The target is a ubiquinone biosynthesis protein from Kordiimonadaceae, possibly a single domain of it.

Target sequence: MATSSAPTLTVVNSESYTPPKMDFKGAWQALKALMADKEDTSQVFKIMGCLTGKSLWKKYLQFSNTEVGNRVLAENIDLLDTLADRHALSQLPEGSLGRVYLDFMKRENISAEGLAEASDGRYEQLTHAGLKRYAVRSRDMHDLWHVVSGFGRDGLGEICVVAFSYPQSGSHGFGAIALMGLVNLTREYPKRGIWKAVWQAYRMGKKAAWLPGQDWEHLLTLPYEEVRKQLKLSDPTYYAALTDIIAETRPEAIAAKNEALQAA

Starting binder: DDDEGFRRFLLLFFLLLSSDTGEDAFFEVMIFYFLFINDFDDDDDDPDDDDDDDDRERRMEEAMRRMAEFLRKVKEERRRR

Backbone model:
Amino acid sequence: MATSSAPTLTVVNSESYTPPKMDFKGAWQALKALMADKEDTSQVFKIMGCLTGKSLWKKYLQFSNTEVGNRVLAENIDLLDTLADRHALSQLPEGSLGRVYLDFMKRENISAEGLAEASDGRYEQLTHAGLKRYAVRSRDMHDLWHVVSGFGRDGLGEICVVAFSYPQSGSHGFGAIALMGLVNLTREYPKRGIWKAVWQAYRMGKKAAWLPGQDWEHLLTLPYEEVRKQLKLSDPTYYAALTDIIAETRPEAIAAKNEALQAA
Amino acid sequence: DDDEGFRRFLLLFFLLLSSDTGEDAFFEVMIFYFLFINDFDDDDDDPDDDDDDDDRERRMEEAMRRMAEFLRKVKEERRRR
Repeated sequence: MATSSAPTLTVVNSESYTPPKMDFKGAWQALKALMADKEDTSQVFKIMGCLTGKSLWKKYLQFSNTEVGNRVLAENIDLLDTLADRHALSQLPEGSLGRVYLDFMKRENISAEGLAEASDGRYEQLTHAGLKRYAVRSRDMHDLWHVVSGFGRDGLGEICVVAFSYPQSGSHGFGAIALMGLVNLTREYPKRGIWKAVWQAYRMGKKAAWLPGQDWEHLLTLPYEEVRKQLKLSDPTYYAALTDIIAETRPEAIAAKNEALQAA
Repeated sequence: DDDEGFRRFLLLFFLLLSSDTGEDAFFEVMIFYFLFINDFDDDDDDPDDDDDDDDRERRMEEAMRRMAEFLRKVKEERRRR
């Protein structure tokens, strides 16, 4: 039953899936457009899409060969059902990953179903059912990766989680975006060792267990620190030390700065 | 192949991104770029055989400092013209 289309294509109703080739020309054009208008964040998604290539299909195949992956695919398990169930999460033990995740989502004023709704259109074109399940599951666990890695939603933390995600996803889009973010932030904060934080994040992701293949529904019930140990996650010490950059690159700090400049 | 194509793309991508950075910022991102591109080939290696990360990082950092100094001199020569 593994049939159907690539992420960068029109809908293809077929019994097989042919992953797209990387589109370096498209990625280059998107980069130039982004440098001409840095607020056009749609170009970031285009760079990511152009550089995905075969990686999504390869990681889906890897997922399908795991015990967890086989179960998720066979039973069509939807991680979102678990992550959106705030009542069930709130009943988990204090200190569990699920409670830490719930607190993170509340503190950041975000929701799993909100992310799903905002991104649903990107996955409608995936007609291969198994590939779609994998891609959607990977999307839904994104904020779990923030929680377990320790990288926040500040600008530096977002760059670090992208670098951390690169070896996990195999998508060269993550590598390119991480490099772009590093260059931009280092331009603003030279001589602060930001490159060390980003490099550490990348190495953490490379040495960690393969996160997409994990039984996240079960891990949510375990103590947070036990999950970090099971996943072989080291501590983001260079990132954590840059407390001023973390604070200054939080979305609310950026918004306050922009409002103050307009008032002046 | 895709990995080799991406390696070539990433060089041009890096050069464009870094074209308007100051020397200190350029040096730092250059260090990351060279660490990153060299680690890129380790996908074929055993993930656990890299016990000497600190020593590899030190050697690479020193080589990158020398290259950055050379590139700085080239930039200065171009500004004089």

All structures and binding outcomes here come from computation, not measurement.

Problem: In the binder, D2 touches target M22, L10 touches target L179, F13 meets target L31, A176 and M180, and Y33 has no steady partner. Is the D2E/L10F/F13L/Y33M variant predicted to bind more strongly than the starting design?

Solution: Yes, stronger, and it becomes the running best. E2 hydrogen-bonds to the target backbone at M22 and K54, while F10, L13 and M33 all meet target L179, although binder F14, L16 and L17 lose some contacts. Longer reach and better nonpolar cover of L179 may help, but no edit is isolated.

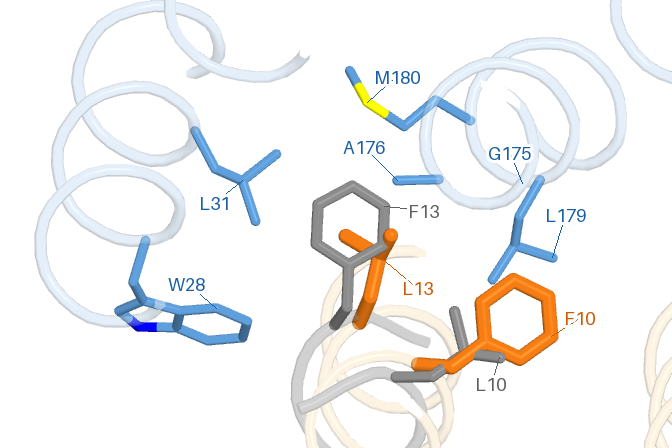
F13L and L10F near target L31, A176, L179 and M180, with old side chains gray, new ones orange and target residues blue. The close-ups each come from a single predicted structure, whose polar contacts are dashed; only those that persist from model to model count as bonds in the text.

Problem: Binder G5 grazes target F24, L16 rests against target W28 and M35, F36 against target Y166 and Y202, and F40 against target H172. Relative to the running best, is G5Y/L16G/F36W/F40V modelled as a tighter or a looser binder?

Solution: Far looser, with no reliable placement on the target. Glycine removes a nonpolar side chain and favors helices poorly, while the larger rings may crowd the interface.

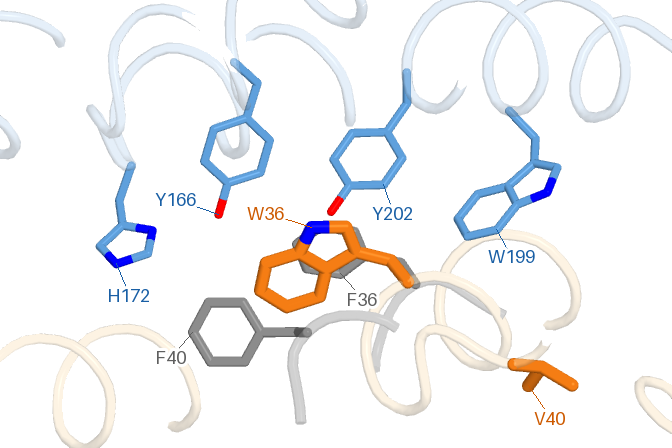
F36W and F40V near target Y166, H172 and Y202.

Problem: In the binder's second helix, E28 touches target T186 and W195 and hydrogen-bonds to the target's K191 backbone, while L35 lies against target W195 and W199. Is predicted binding impaired by E28P/L35V?

Solution: Yes, severely, and the binder's position becomes uncertain. Proline cannot make that hydrogen bond and probably distorts the helix.

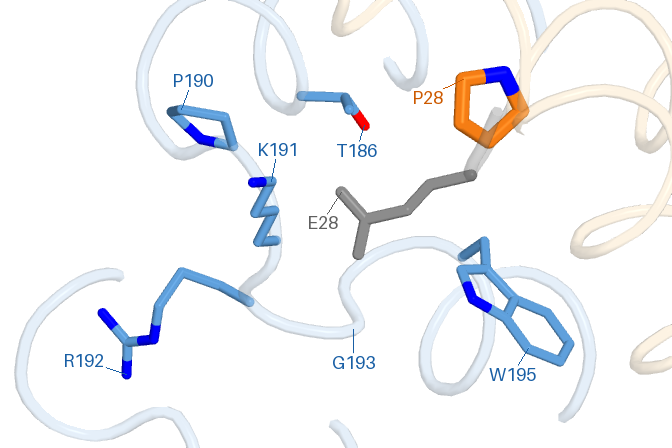
E28P near target T186, K191 and W195.

Problem: The first helix's L13 and L17 cover target L179 and M180, with L13 also reaching target L31 and A176, and L17 target V183. Would you expect L13E/L17Q to help this binder engage the target?

Solution: No, it should greatly hinder engagement, and no dependable complex emerges. Burying a charge and an amide against this greasy patch is probably costly.

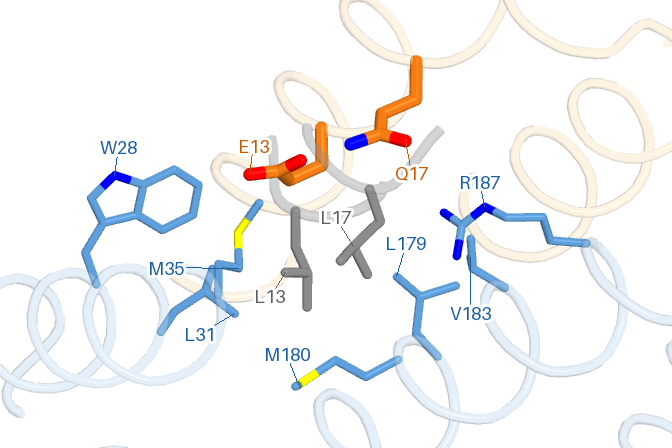
L17Q and L13E, overlaid on the earlier pose, near target L31, L179, M180 and V183.

Problem: Binder F6 nestles against target F24 and H172, and F36 against target Y166 and Y202. Does F6H/F36I retain less predicted affinity than the running best?

Solution: Yes, far less, and its placement is unresolved. Histidine is more polar than phenylalanine and isoleucine lacks a flat ring, so either may suit these aromatic neighbors poorly.

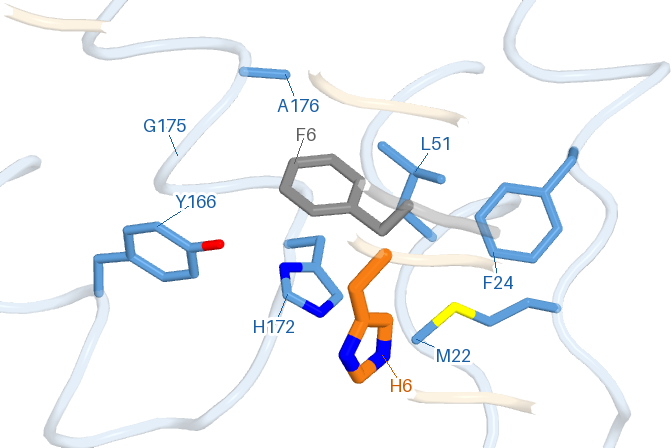
F6H near target F24 and H172.

Problem: D20, in a binder loop, brushes target R187, while E28 bonds to the target's K191 backbone. With D20T/E28K, is the binder predicted to become less sticky?

Solution: Yes, much less sticky, with no trustworthy pose. Removing two acids and adding a lysine plausibly disfavors a surface bearing the target's positive R187, K191 and R192.

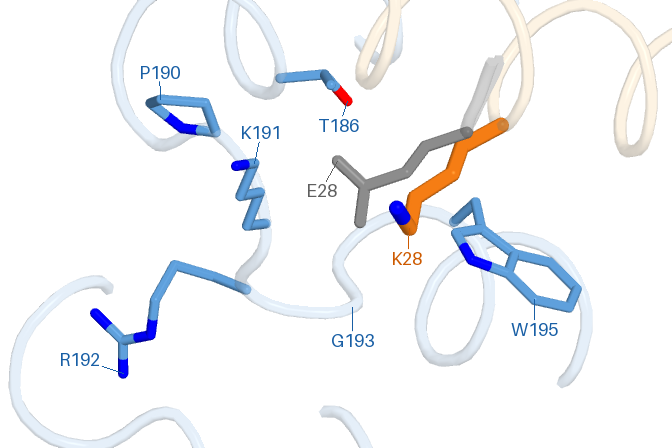
E28K near target T186, K191, R192 and W195.

Problem: Binder D3 hydrogen-bonds to target H172, which F40 also touches; D24 forms a salt bridge with target K191; and L35 leans on target W195 and W199. Is D3R/D24E/L35A/F40Q computed to be a stronger binder than the running best?

Solution: No, much weaker, and the binder shifts. E24 keeps the salt bridge, but R3 has no steady partner, A35 loses target W195, and Q40 trades target H172 for a hydrogen bond to target Y202. Reduced cover of the target's rings may outweigh contacts gained elsewhere.

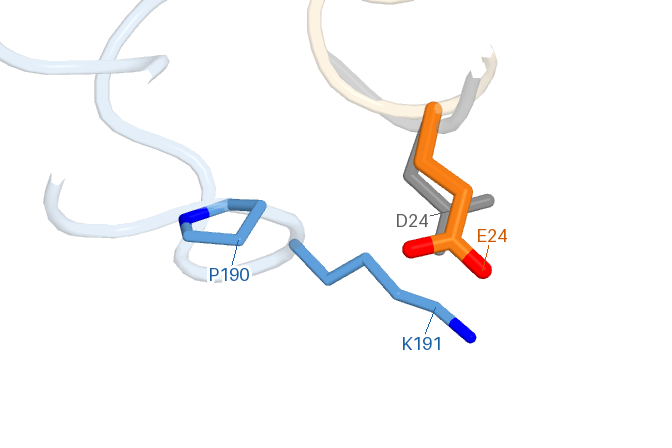
D24E near target P190 and K191.

Problem: Binder G5 only skims target F24, whereas F9 sits among target F24, A27, W28 and L51. Is G5W/F9L predicted to be tighter or looser than the running best?

Solution: Far looser, without a credible bound arrangement. Tryptophan may not fit where glycine sat, and leucine may underfill the phenylalanine's site.

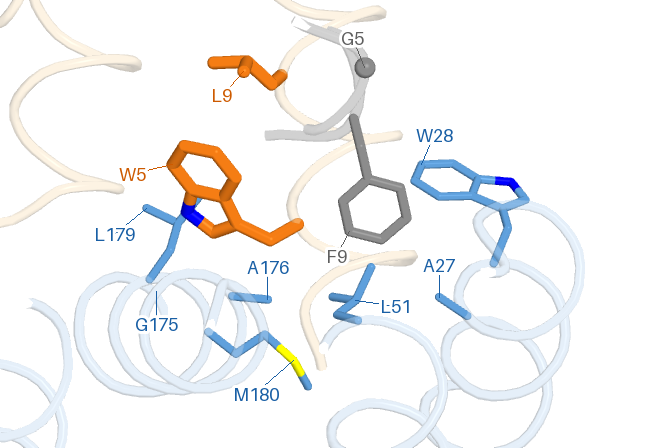
F9L and G5W, overlaid on the earlier pose, near target A27, W28 and L51.

Problem: Binder V29 fits against target L182, V183 and T186, and L35 against target W195 and W199. Is modelled binding impaired by V29S/L35M?

Solution: Yes, heavily. The methionine keeps both tryptophan contacts, and binder F14 and L16 gain contacts, but S29 hardly reaches its neighbors. The small, polar serine is therefore the likelier cause.

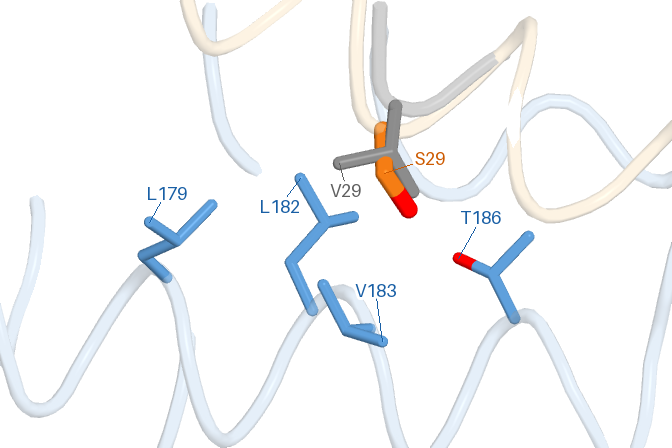
V29S near target L182, V183 and T186.

Problem: Binder D3 bonds to target H172, L16 meets target W28 and M35, D20 lightly touches target R187, and V29 meets target L182, V183 and T186. Would you expect D3V/L16Y/D20K/V29H to help engagement?

Solution: No, it should hinder engagement greatly, and the pose cannot be trusted. Histidine may be too bulky and polar for the valine's site, and lysine could repel target R187.

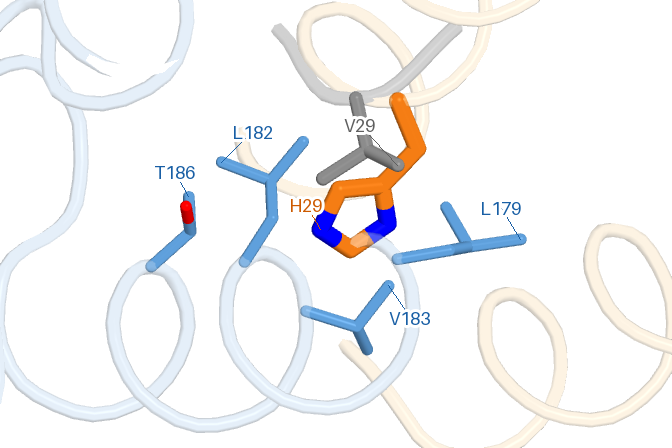
V29H near target L182, V183 and T186.

Problem: The binder's loop residue T21 scarcely reaches target V183 and R187, while L35 rests on target W195 and W199. Does T21L/L35K retain less computed affinity than the running best?

Solution: No, it holds more and becomes the running best. L21 settles against target V183 and R187, K35 keeps both tryptophans, and binder F6 gains target G175. Leucine probably extends the nonpolar interface, while lysine can lay its long chain and charge along aromatic rings. Their contributions cannot be separated.

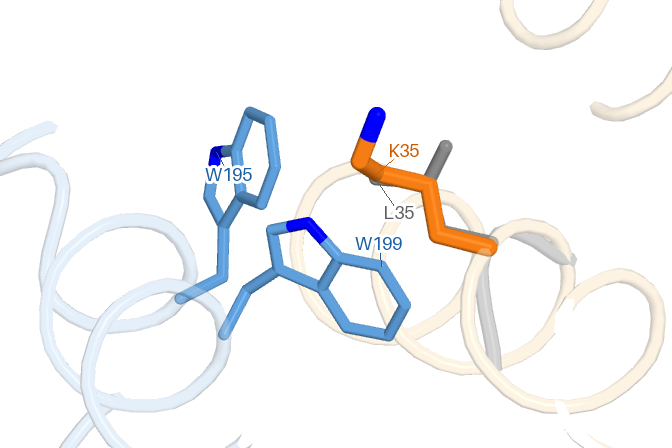
L35K near target W195 and W199.

Problem: Binder F9 contacts target F24, A27, W28 and L51, and I31 contacts target W195. With F9L/I31L, is the binder predicted to become less sticky?

Solution: Yes, far less sticky, with no settled position. A second large loss involving F9L suggests that the ring matters, although another edit accompanies it each time.

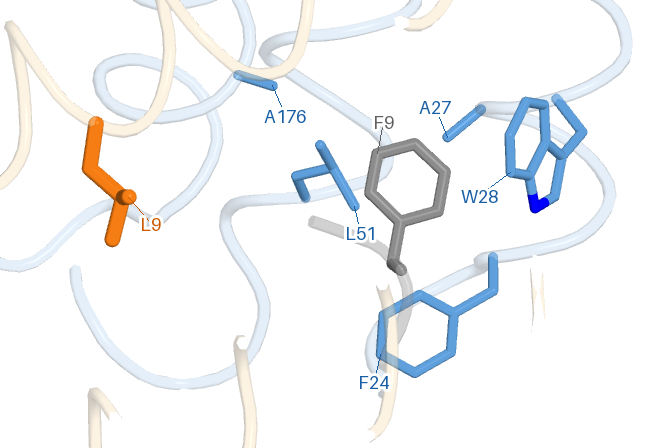
F9L, overlaid on the earlier pose, near target F24, A27, W28 and L51.

Problem: Binder D3 hydrogen-bonds to target H172, while A68, in the third helix, has no steady target contact. Is D3R/A68R predicted to bind more strongly than the running best?

Solution: Yes, stronger, so both edits carry forward. R3 only brushes target H172, R68 has no steady partner, and binder F6 and D39 lose some contact, so the contacts do not explain the gain. D3R's presence in round seven suggests that it is not the main cause of that loss.

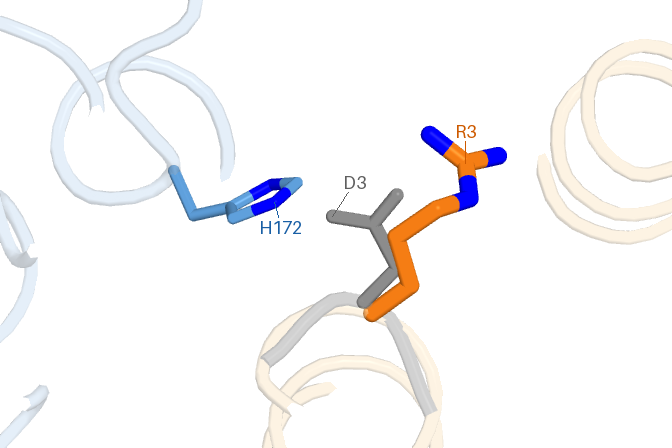
D3R near target H172.

Problem: In the first helix, F6 touches target F24, H172 and G175, and F9 touches target F24, A27, W28 and L51. Is F6L/F9P modelled as tighter or looser than the running best?

Solution: Far looser, with no convincing placement. Both rings around target F24 disappear, and proline probably disrupts the helix.

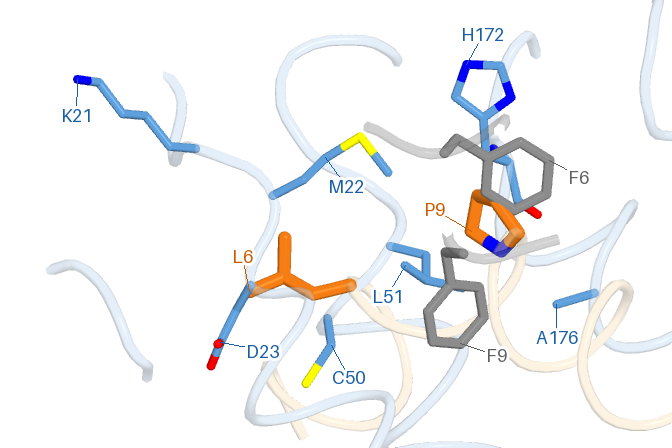
F6L and F9P, overlaid on the earlier pose, near target M22, L51 and H172.

Problem: Binder E2 bonds to the target's K54 backbone, D20 pairs with target R187, F32 lies against target L182, V198 and W199, and F40 touches target H172. Is predicted binding impaired by E2I/D20V/F32P/F40L?

Solution: Yes, sharply, leaving the pose uncertain. Replacing a well-surrounded ring with a helix-breaking proline is a likely cause, though both acids also lose their polar bonding ability.

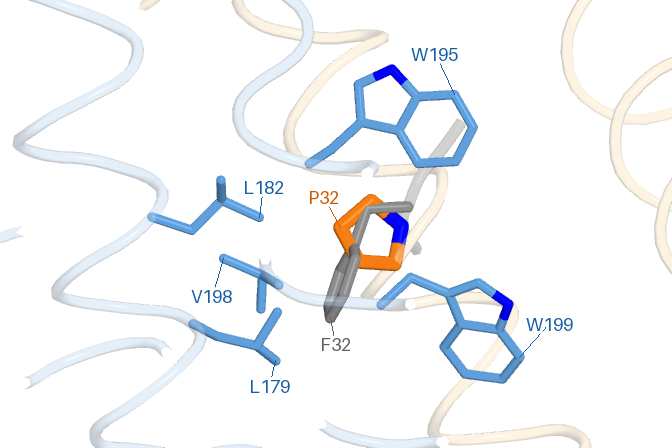
F32P near target L182, V198 and W199.

Problem: Binder L12 rests against target W28, while E61, in the third helix, has no steady target partner. Would you expect L12K/E61R to help engagement?

Solution: No, it should hinder engagement. K12 still meets target W28 and R61 remains without a partner, so the contacts offer little explanation. Leucine may simply suit this tryptophan better.

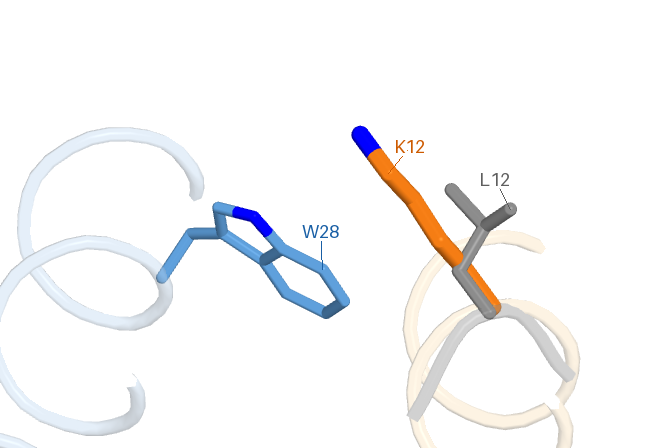
L12K near target W28.

Problem: Binder K35 lies along target W195 and W199, and F36 against target Y166 and Y202. Does K35R/F36H retain less predicted affinity than the running best?

Solution: Yes, far less. Both new residues keep those partners. Elsewhere, binder D39 gains contact with target Y202, but F10 loses target G175 and D43 loses its salt bridge to target K206. Histidine's polarity may be unfavorable here, though arginine could also contribute.

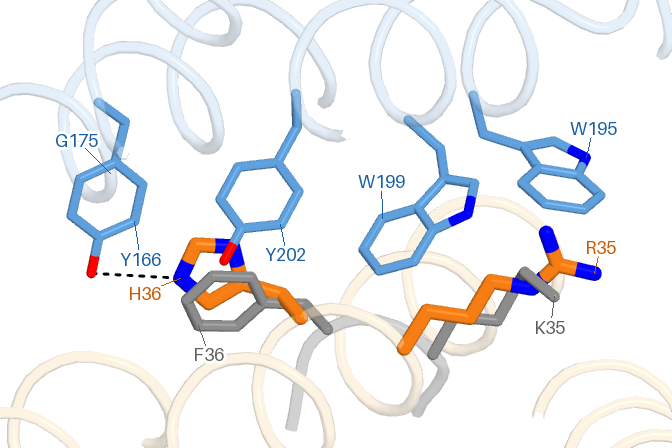
F36H and K35R near target Y166, W195, W199 and Y202.

The overall best comes from round thirteen and carries D2E, D3R, L10F, F13L, T21L, Y33M, L35K and A68R. It is predicted to bind far better than the starting design, with a confidently modelled interface.

Final binder: DEREGFRRFFLLLFLLLSSDLGEDAFFEVMIFMFKFINDFDDDDDDPDDDDDDDDRERRMEEAMRRMREFLRKVKEERRRR

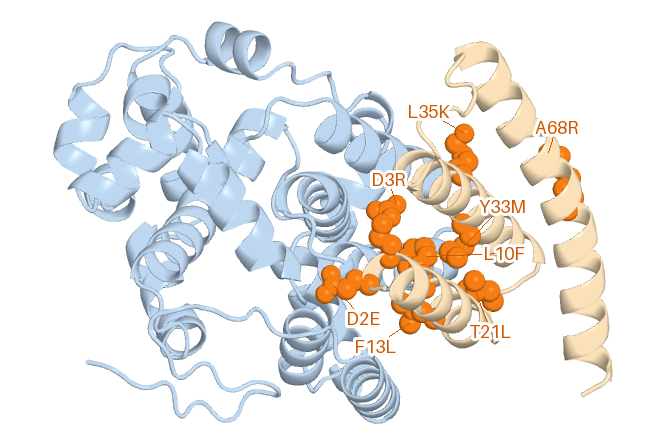
The final complex, with the target pale blue, the binder pale orange and side chains that differ from the start as orange spheres.

The predictions favor two intact helices laid across a largely nonpolar target surface, though combined edits leave each position's preference an inference. On the binder's first helix, they favor phenylalanines at 6 and 9 around target F24, leucines at 12 and 16 against target W28, and nonpolar residues at 10, 13 and 17 over target L179. Leucine at loop position 21 extends this cover to target V183.

On the second helix, they favor a compact nonpolar V29, M33 beside target L179, and phenylalanines at 32, 36 and 40 against the target's aromatic residues. Binder I31 and a long side chain at 35, preferably lysine among those tried, cover target W195. Around the edges, binder acids meet the target: E2 at the K54 backbone, D20 at R187, E28 at the K191 backbone, D39 at R203 and K206, and D43 at K206.

The predictions disfavor prolines in these helices, polar residues at binder positions 13, 17 and 29, replacement of the phenylalanines at 6, 9, 32, 36 and 40, bulky rings at 5, and positive charges at 20 and 28.